Designing a nanobody against holo-[acyl-carrier-protein] synthase

The target is holo-[acyl-carrier-protein] synthase from the Parcubacteria group.

Target sequence: MNFDINKLFVGIDLVEVDRFKDIEKQKKFIDNIFSKREINDCRGKNSFEESLAGRFAGKEAVKKTVEESIKFNEIEIINNKNGVPRVNFLNKKMSEKYKSIISISHLKSIAQAICITYKKT

Starting nanobody, numbered sequentially along the chain: EVQLQASGGGLVQPGGSLRLSCAASGIFIRQFIMSWYRQAPGKQREVVATITTDGRTKYQDSVEGRFTISRDMAKNTVYLQMNSLKPEDTAVYFCNAKFPLSPDLQYWGQGTQVTVSS

Computed backbone of the complex, before any changes:
Amino acid sequence: MNFDINKLFVGIDLVEVDRFKDIEKQKKFIDNIFSKREINDCRGKNSFEESLAGRFAGKEAVKKTVEESIKFNEIEIINNKNGVPRVNFLNKKMSEKYKSIISISHLKSIAQAICITYKKT
Amino acid sequence: EVQLQASGGGLVQPGGSLRLSCAASGIFIRQFIMSWYRQAPGKQREVVATITTDGRTKYQDSVEGRFTISRDMAKNTVYLQMNSLKPEDTAVYFCNAKFPLSPDLQYWGQGTQVTVSS
Repeated sequence: MNFDINKLFVGIDLVEVDRFKDIEKQKKFIDNIFSKREINDCRGKNSFEESLAGRFAGKEAVKKTVEESIKFNEIEIINNKNGVPRVNFLNKKMSEKYKSIISISHLKSIAQAICITYKKT
Repeated sequence: EVQLQASGGGLVQPGGSLRLSCAASGIFIRQFIMSWYRQAPGKQREVVATITTDGRTKYQDSVEGRFTISRDMAKNTVYLQMNSLKPEDTAVYFCNAKFPLSPDLQYWGQGTQVTVSS
């Protein structure tokens, strides 16, 4: 595949971890943002809230790199076996159109993510 | 479904008072920026009062000193106390919940009619 730099898009986002305190108790709200797989994946981490904030920052960063208005729960971020976050577009048209990669970092109070998206079509 | 149920509107004479309520389900209002908006016929919806997650309040100039936004965390409810009502306050009042810095994650109530006339 020949790269076209005009099809590369970058997004960045910062998120305060406190925004996710007790989010699991807000069942209807959390379902607007995260899949069951994402929630389960975050439970295995040192801090559930930090992990969720990181995924949220990742989704915000992804949303900044695509043309379409896409919902939070149409983007799924799951760590692979090496702990590296991977982006899945749950909408098939989006997954055929875009390839996104992300990196997530966080402290106790702040999560940050960067996304690079290539528009394949 | 996240729901915001606004109530407490009605017909009142100039100088009167009303208290609007907005009961939330599916979210905890502590983590949202809560606002009251109003929309008169033929006009754009405008923000009237806002309470931030840390409890700070902001008001539209035309209502400052007459209206008070407040919250009850135990009832998960936001209030708008409206005093010294004027005919220009006539509008449908809507409550809004916004996740900070994320405009795509916001929710609207149905609205409650406030009519101020003699």

Every structure and every effect on binding described here is a computed prediction, not a measurement.

Problem: The starting nanobody is the first template. Its Ser102, in CDR3, hydrogen-bonds to the target's Arg19 and Glu60. What does S102W do?

Solution: Predicted binding is greatly reduced, and no reliable pose emerges. With its present neighbours, the loop may be unable to accommodate a bulky indole.

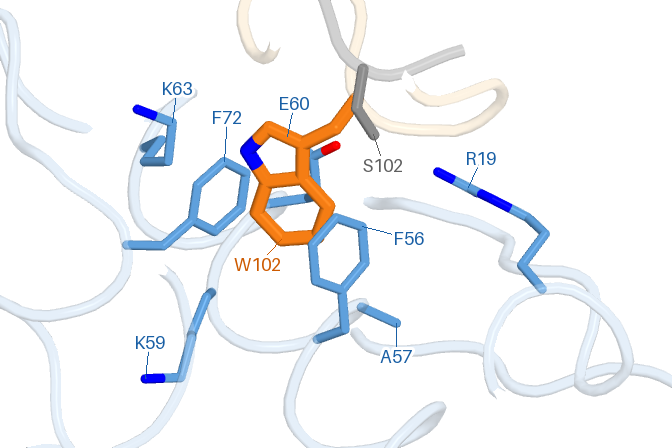
S102W near the target's Arg19 and Glu60, with the old side chain gray, the new one orange and target residues blue. The close-ups each come from a single predicted structure, whose polar contacts are dashed; the text follows the consensus of the predictions, so the two can differ.

Problem: The binder's Pro103, next along CDR3, makes no lasting contact with the target. How does P103S fare?

Solution: It comes out far behind in the prediction, with no trustworthy placement. Proline restricts the backbone, so it may shape this loop without touching anything.

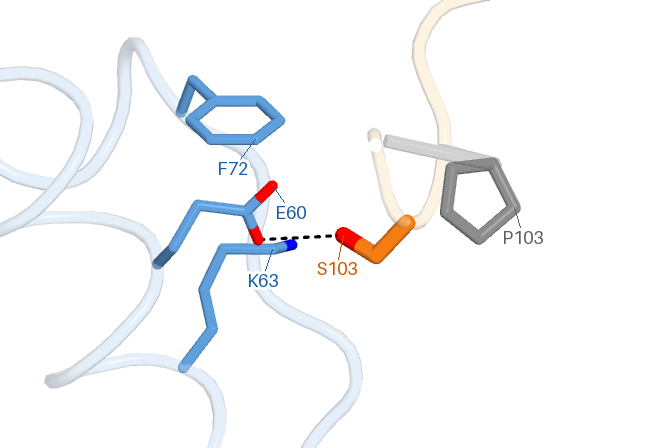
P103S beside the target's Glu60, Lys63 and Phe72.

Problem: In CDR1, Ile27 rests against the target's Phe29. What follows from I27Y?

Solution: A large predicted loss follows, and the pose becomes uncertain. Tyrosine may be too long for a spot that suits a compact aliphatic group.

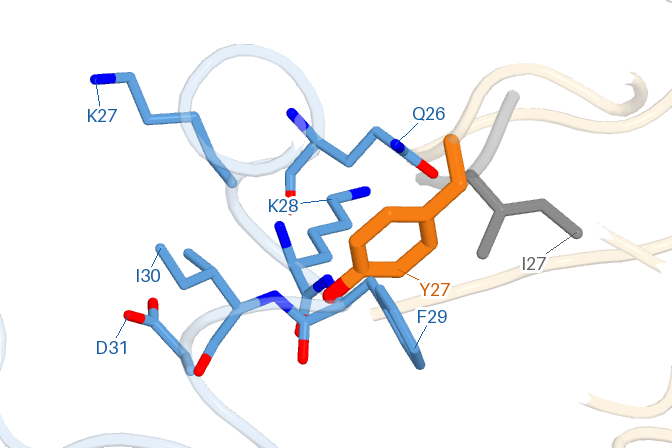
I27Y near the target's Lys28 and Phe29.

Problem: Phe28 of CDR1 lies against the target's Asp22, Lys25 and Gln26, and its backbone hydrogen-bonds to Gln26. What about F28L?

Solution: The modelled interaction gets much stronger, and this becomes the template. Leucine keeps the Lys25 and Gln26 contacts but leaves Asp22, while the binder's Gln31 loses its bond to Gln26. A smaller side chain may fit this polar surface more comfortably, though the contacts do not explain so large a gain.

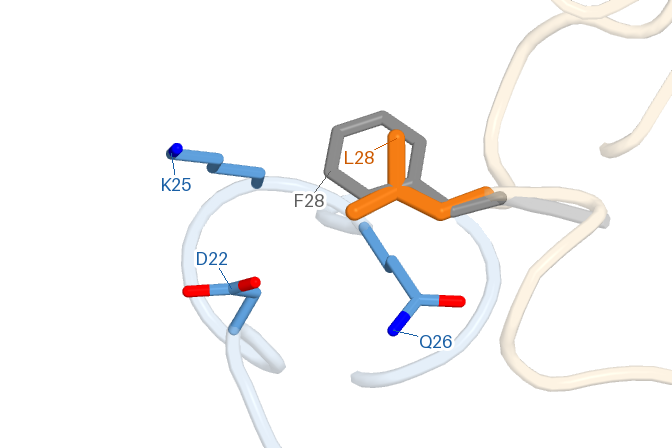
F28L with the target's Asp22, Lys25 and Gln26.

Problem: This step combines S102W, P103S and D104E in CDR3. Ser102 bonds to the target's Arg19 and Glu60, Pro103 has no regular partner, and Asp104 forms a salt bridge with the target's Lys63. What happens?

Solution: The variant is expected to be a much weaker binder and has no dependable pose. Glutamate preserves the charge, but the loop as a whole may no longer fit.

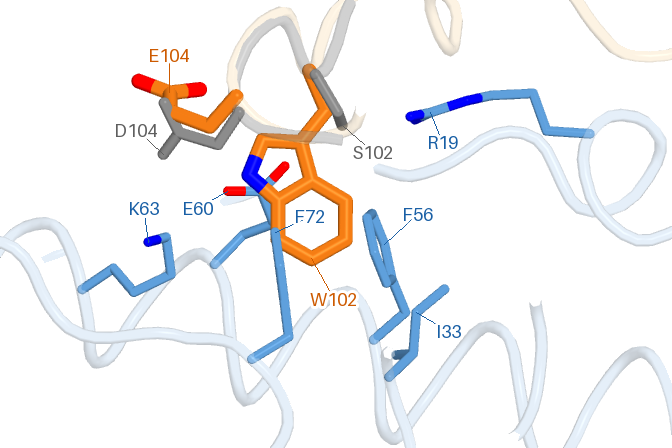
S102W and D104E near the target's Arg19, Glu60 and Lys63.

Problem: Ser102 still bonds to the target's Arg19 and Glu60. How does S102W alone fare on the Leu28 template?

Solution: It falls far behind in the prediction, again without a reliable pose. The CDR1 change apparently makes no room for tryptophan in CDR3.

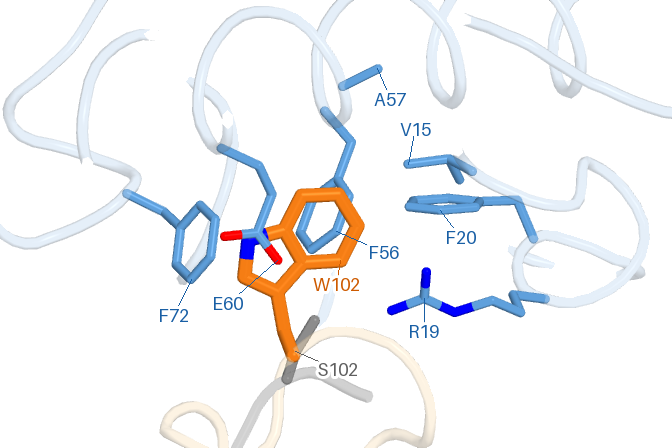
S102W among the target's Arg19, Phe56 and Glu60.

Problem: And what of P103S alone on this template, where Pro103 has no steady partner?

Solution: Predicted binding is sharply reduced. The serine only grazes the target's Glu60 and Lys63. The binder gains an Arg30 salt bridge to the target's Asp22, but Leu28, Gln31 and Ser102 all lose hydrogen bonds, suggesting that a looser loop shifts the whole interface.

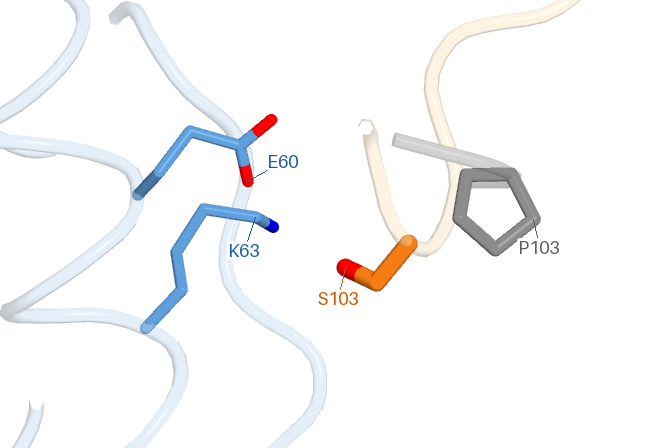
P103S with the target's Glu60 and Lys63.

Problem: Leu101 of CDR3 only brushes the target's Arg19 and Glu60, Ser102 bonds to both, and Pro103 lacks a partner. What do L101A, S102W and P103S do together?

Solution: They bring a predicted gain, and all three enter the template. Ala101 packs against the target's Phe56, Trp102 against Glu60, Lys63 and Lys64, and Ser103 against Phe72. Glu60 hydrogen-bonds with the backbone at 102 and 103 and with the serine hydroxyl. The binder's Gln31 now bonds to the target's Arg19, while Pro100 loses its bond there and Asp104 loses its salt bridge.

Perhaps the small alanine and flexible serine let the loop resettle, laying the indole along the lysines' hydrocarbon stems. L101A is not tested alone, so the credit belongs to the combination.

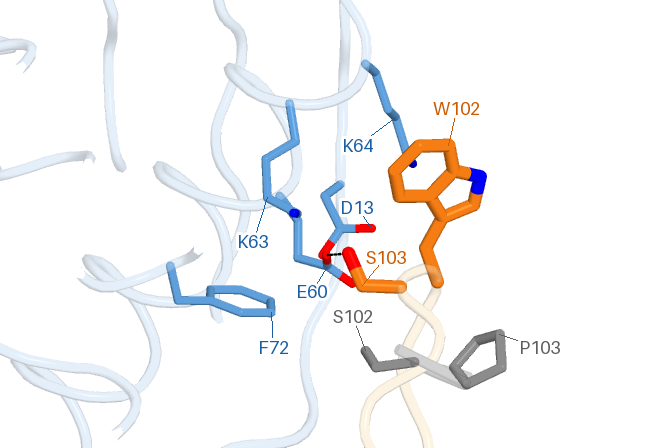
S102W and P103S with the target's Glu60, Lys63, Lys64 and Phe72.

Problem: The binder's Phe32, in CDR1, packs against the target's Phe29. What does F32M do?

Solution: The modelled interaction gets far weaker, and the pose is uncertain. Methionine is hydrophobic, but probably cannot replace a flat, rigid ring.

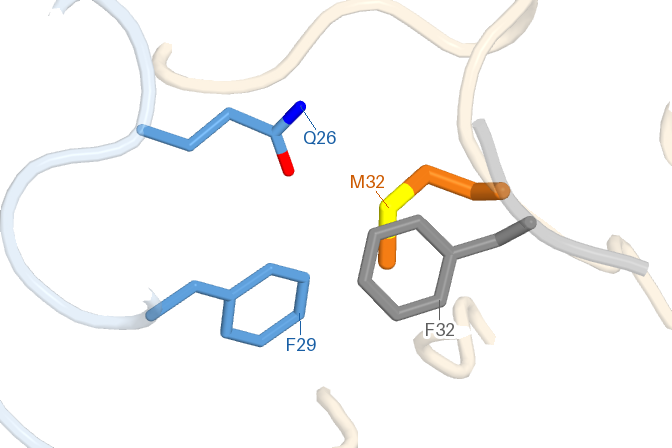
F32M near the target's Gln26 and Phe29.

Problem: In CDR3, Ala101 touches the target's Phe56, Ser103 engages Glu60 and Phe72, and Tyr107 lies on Phe29 while bonding to Asn32. How do A101F, S103D and Y107F fare together?

Solution: The predicted loss is large, with no settled pose. Phenylalanine could crowd position 101, aspartate could repel the target's Glu60, and position 107 loses its hydroxyl. These effects cannot be separated.

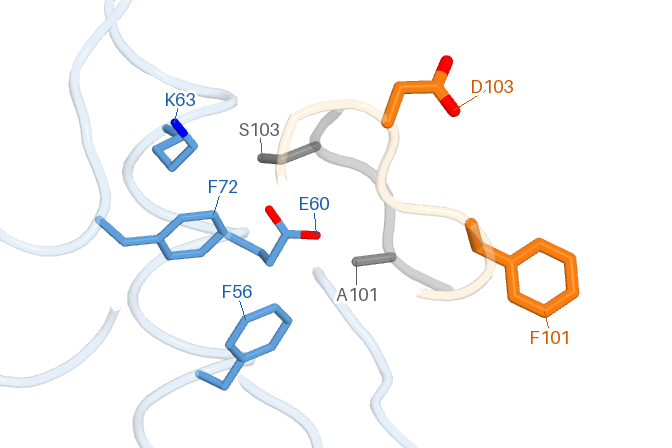
A101F and S103D near the target's Phe56, Glu60 and Phe72.

Problem: The binder's Leu28 contacts the target's Lys25 and Gln26, Trp102 covers Glu60, Lys63 and Lys64, and Gln106 in CDR3 has no steady partner. What comes of L28I, W102S and Q106D?

Solution: This design is expected to bind much more weakly and cannot be placed reliably. Losing the indole's broad surface is a plausible cause, but the other mutations may contribute.

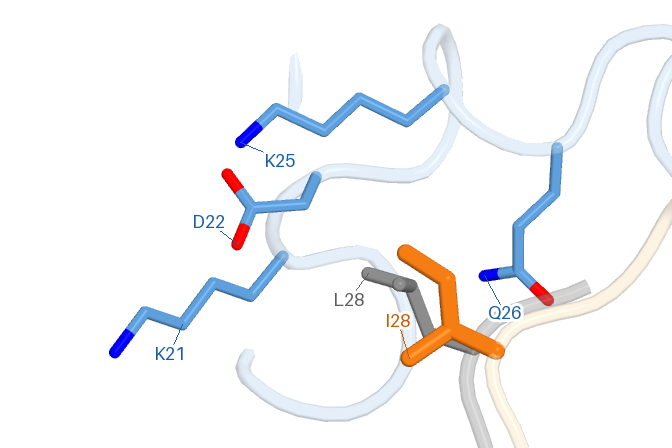
L28I with the target's Asp22, Lys25 and Gln26.

Problem: The binder's Phe32 meets the target's Phe29; Phe99, in CDR3, nestles among Arg19, Phe20, Phe29 and Phe56; and Ser103 bonds to Glu60. What about F32L, F99I and S103G?

Solution: Predicted binding drops steeply, leaving no credible pose. Aromatic packing and a hydroxyl disappear together, so no single mutation can be blamed.

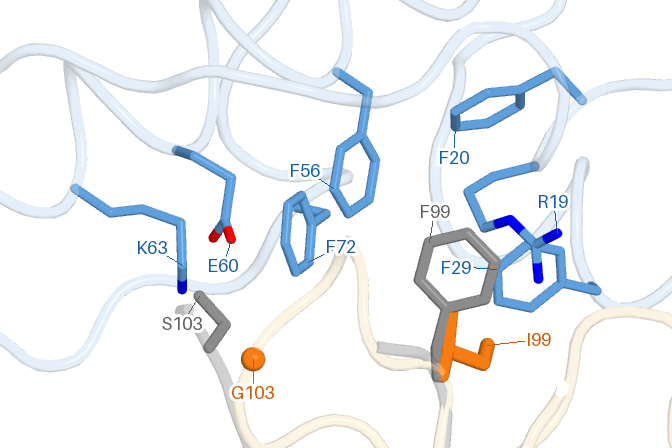
F99I and S103G near the target's Phe20, Phe29, Phe56 and Glu60.

Problem: With Phe99 sitting among the target's Arg19, Phe20, Phe29 and Phe56, what does F99E alone do?

Solution: It comes out far behind in the prediction, without a reliable pose. Glutamate might pair with Arg19, but burying a charge among aromatic rings probably costs much more.

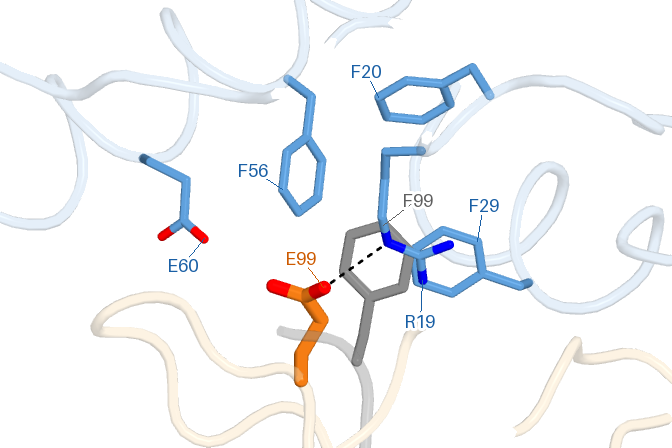
F99E among the target's Arg19, Phe20, Phe29 and Phe56.

Problem: The binder's Ser103 hydrogen-bonds to the target's Glu60 and touches Phe72. How does S103L fare?

Solution: The result is a large predicted loss and an uncertain pose. Leucine could suit a phenyl ring, but it cannot supply the hydroxyl bond and may be too bulky.

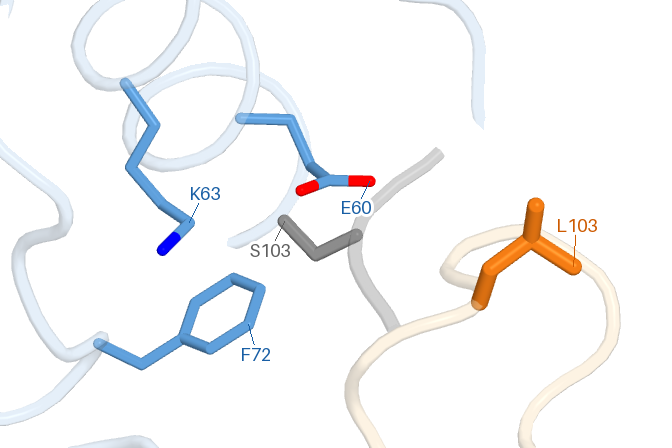
S103L near the target's Glu60, Lys63 and Phe72.

Problem: Gln31 of CDR1 now bonds to the backbone of the target's Asp18, and both bonds to and packs against Arg19. What does Q31N do?

Solution: Predicted binding is improved, and the template takes on Asn31. It stays against the target's Arg19 and hydrogen-bonds to that residue's backbone and to Gln26. Being one methylene shorter may position the amide better between these partners.

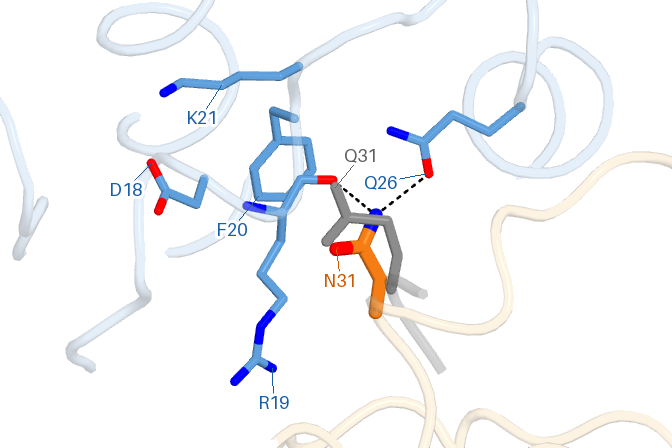
Q31N with the target's Asp18, Arg19 and Gln26.

Problem: The binder's Phe32 still rests on the target's Phe29. What does F32L do by itself?

Solution: The modelled interaction gets much weaker, with no dependable pose. As with methionine, hydrophobicity alone seems insufficient, which points to the ring.

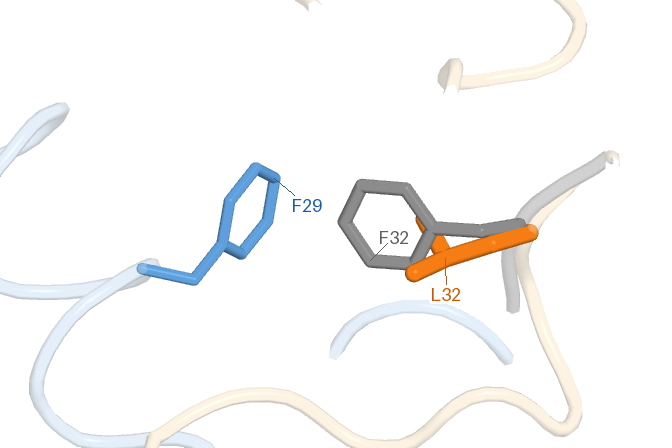
F32L beside the target's Phe29.

Problem: L28F, W102S and S103P restore starting residues. Leu28 currently touches the target's Lys25 and Gln26, Trp102 spans Glu60, Lys63 and Lys64, and Ser103 engages Glu60 and Phe72. What happens?

Solution: The variant lands far behind in the prediction. Phe28 regains the target's Asp22 and Ser102 bonds to Glu60, but Pro103 finds no partner. The binder's Ala101 and Asn31 lose their packing, although Pro100 recovers its bond to the target's Arg19. Alanine at 101 apparently needs its neighbours to reach the target's Phe56.

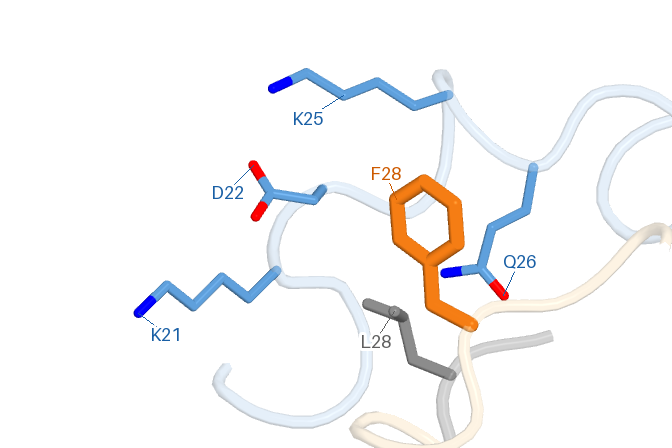
L28F with the target's Asp22, Lys25 and Gln26.

Problem: Thr53, in CDR2, only skims the target's Arg19. What does T53Y do?

Solution: Predicted binding is greatly reduced. Tyrosine packs against Arg19 and bonds to the target's Glu16, and some contacts form elsewhere. However, the binder's Val2, Gly26 and Leu28 lose contacts with the target's Lys28, Phe29 and Lys25, respectively. The large ring may tilt the nanobody away from that edge of the site.

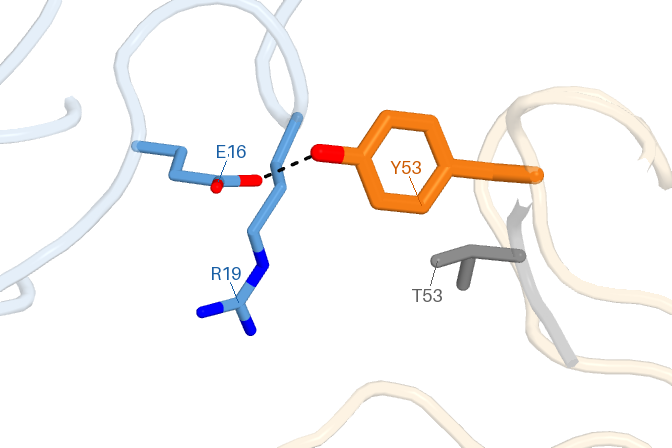
T53Y with the target's Glu16 and Arg19.

The best design carries F28L, Q31N, L101A, S102W and P103S. It has a confidently modelled interface and is expected to be a much stronger binder than the start.

Final sequence: EVQLQASGGGLVQPGGSLRLSCAASGILIRNFIMSWYRQAPGKQREVVATITTDGRTKYQDSVEGRFTISRDMAKNTVYLQMNSLKPEDTAVYFCNAKFPAWSDLQYWGQGTQVTVSS

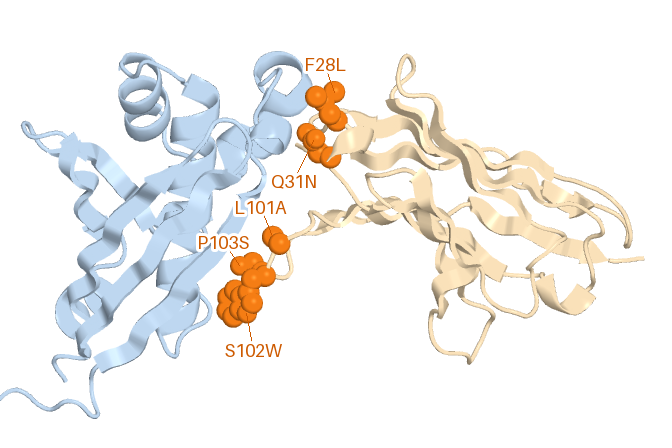
The final complex, with the target pale blue, the binder pale orange and side chains that differ from the start as orange spheres.

What does this target want? The predictions favor a hydrophobic centre, with the binder's Ile27, Phe32, Phe99, Leu105 and Tyr107 gathered around the target's Phe29, and Phe99 and Leu105 also reaching Phe56. They favor keeping the rings at 32 and 99 and a compact side chain at 27. Along the target's polar edge, from Arg19 to Gln26, they prefer leucine at binder position 28 and the short amide of asparagine at 31.

Against the target's Glu60, Lys63 and Lys64, they favor Ala101, Trp102 and Ser103 as a set: a small side chain, a broad ring and a hydrogen-bonding hydroxyl. They argue against introducing the tryptophan or serine alone, placing a charge at 99, or adding bulk at 27, 53 or 103.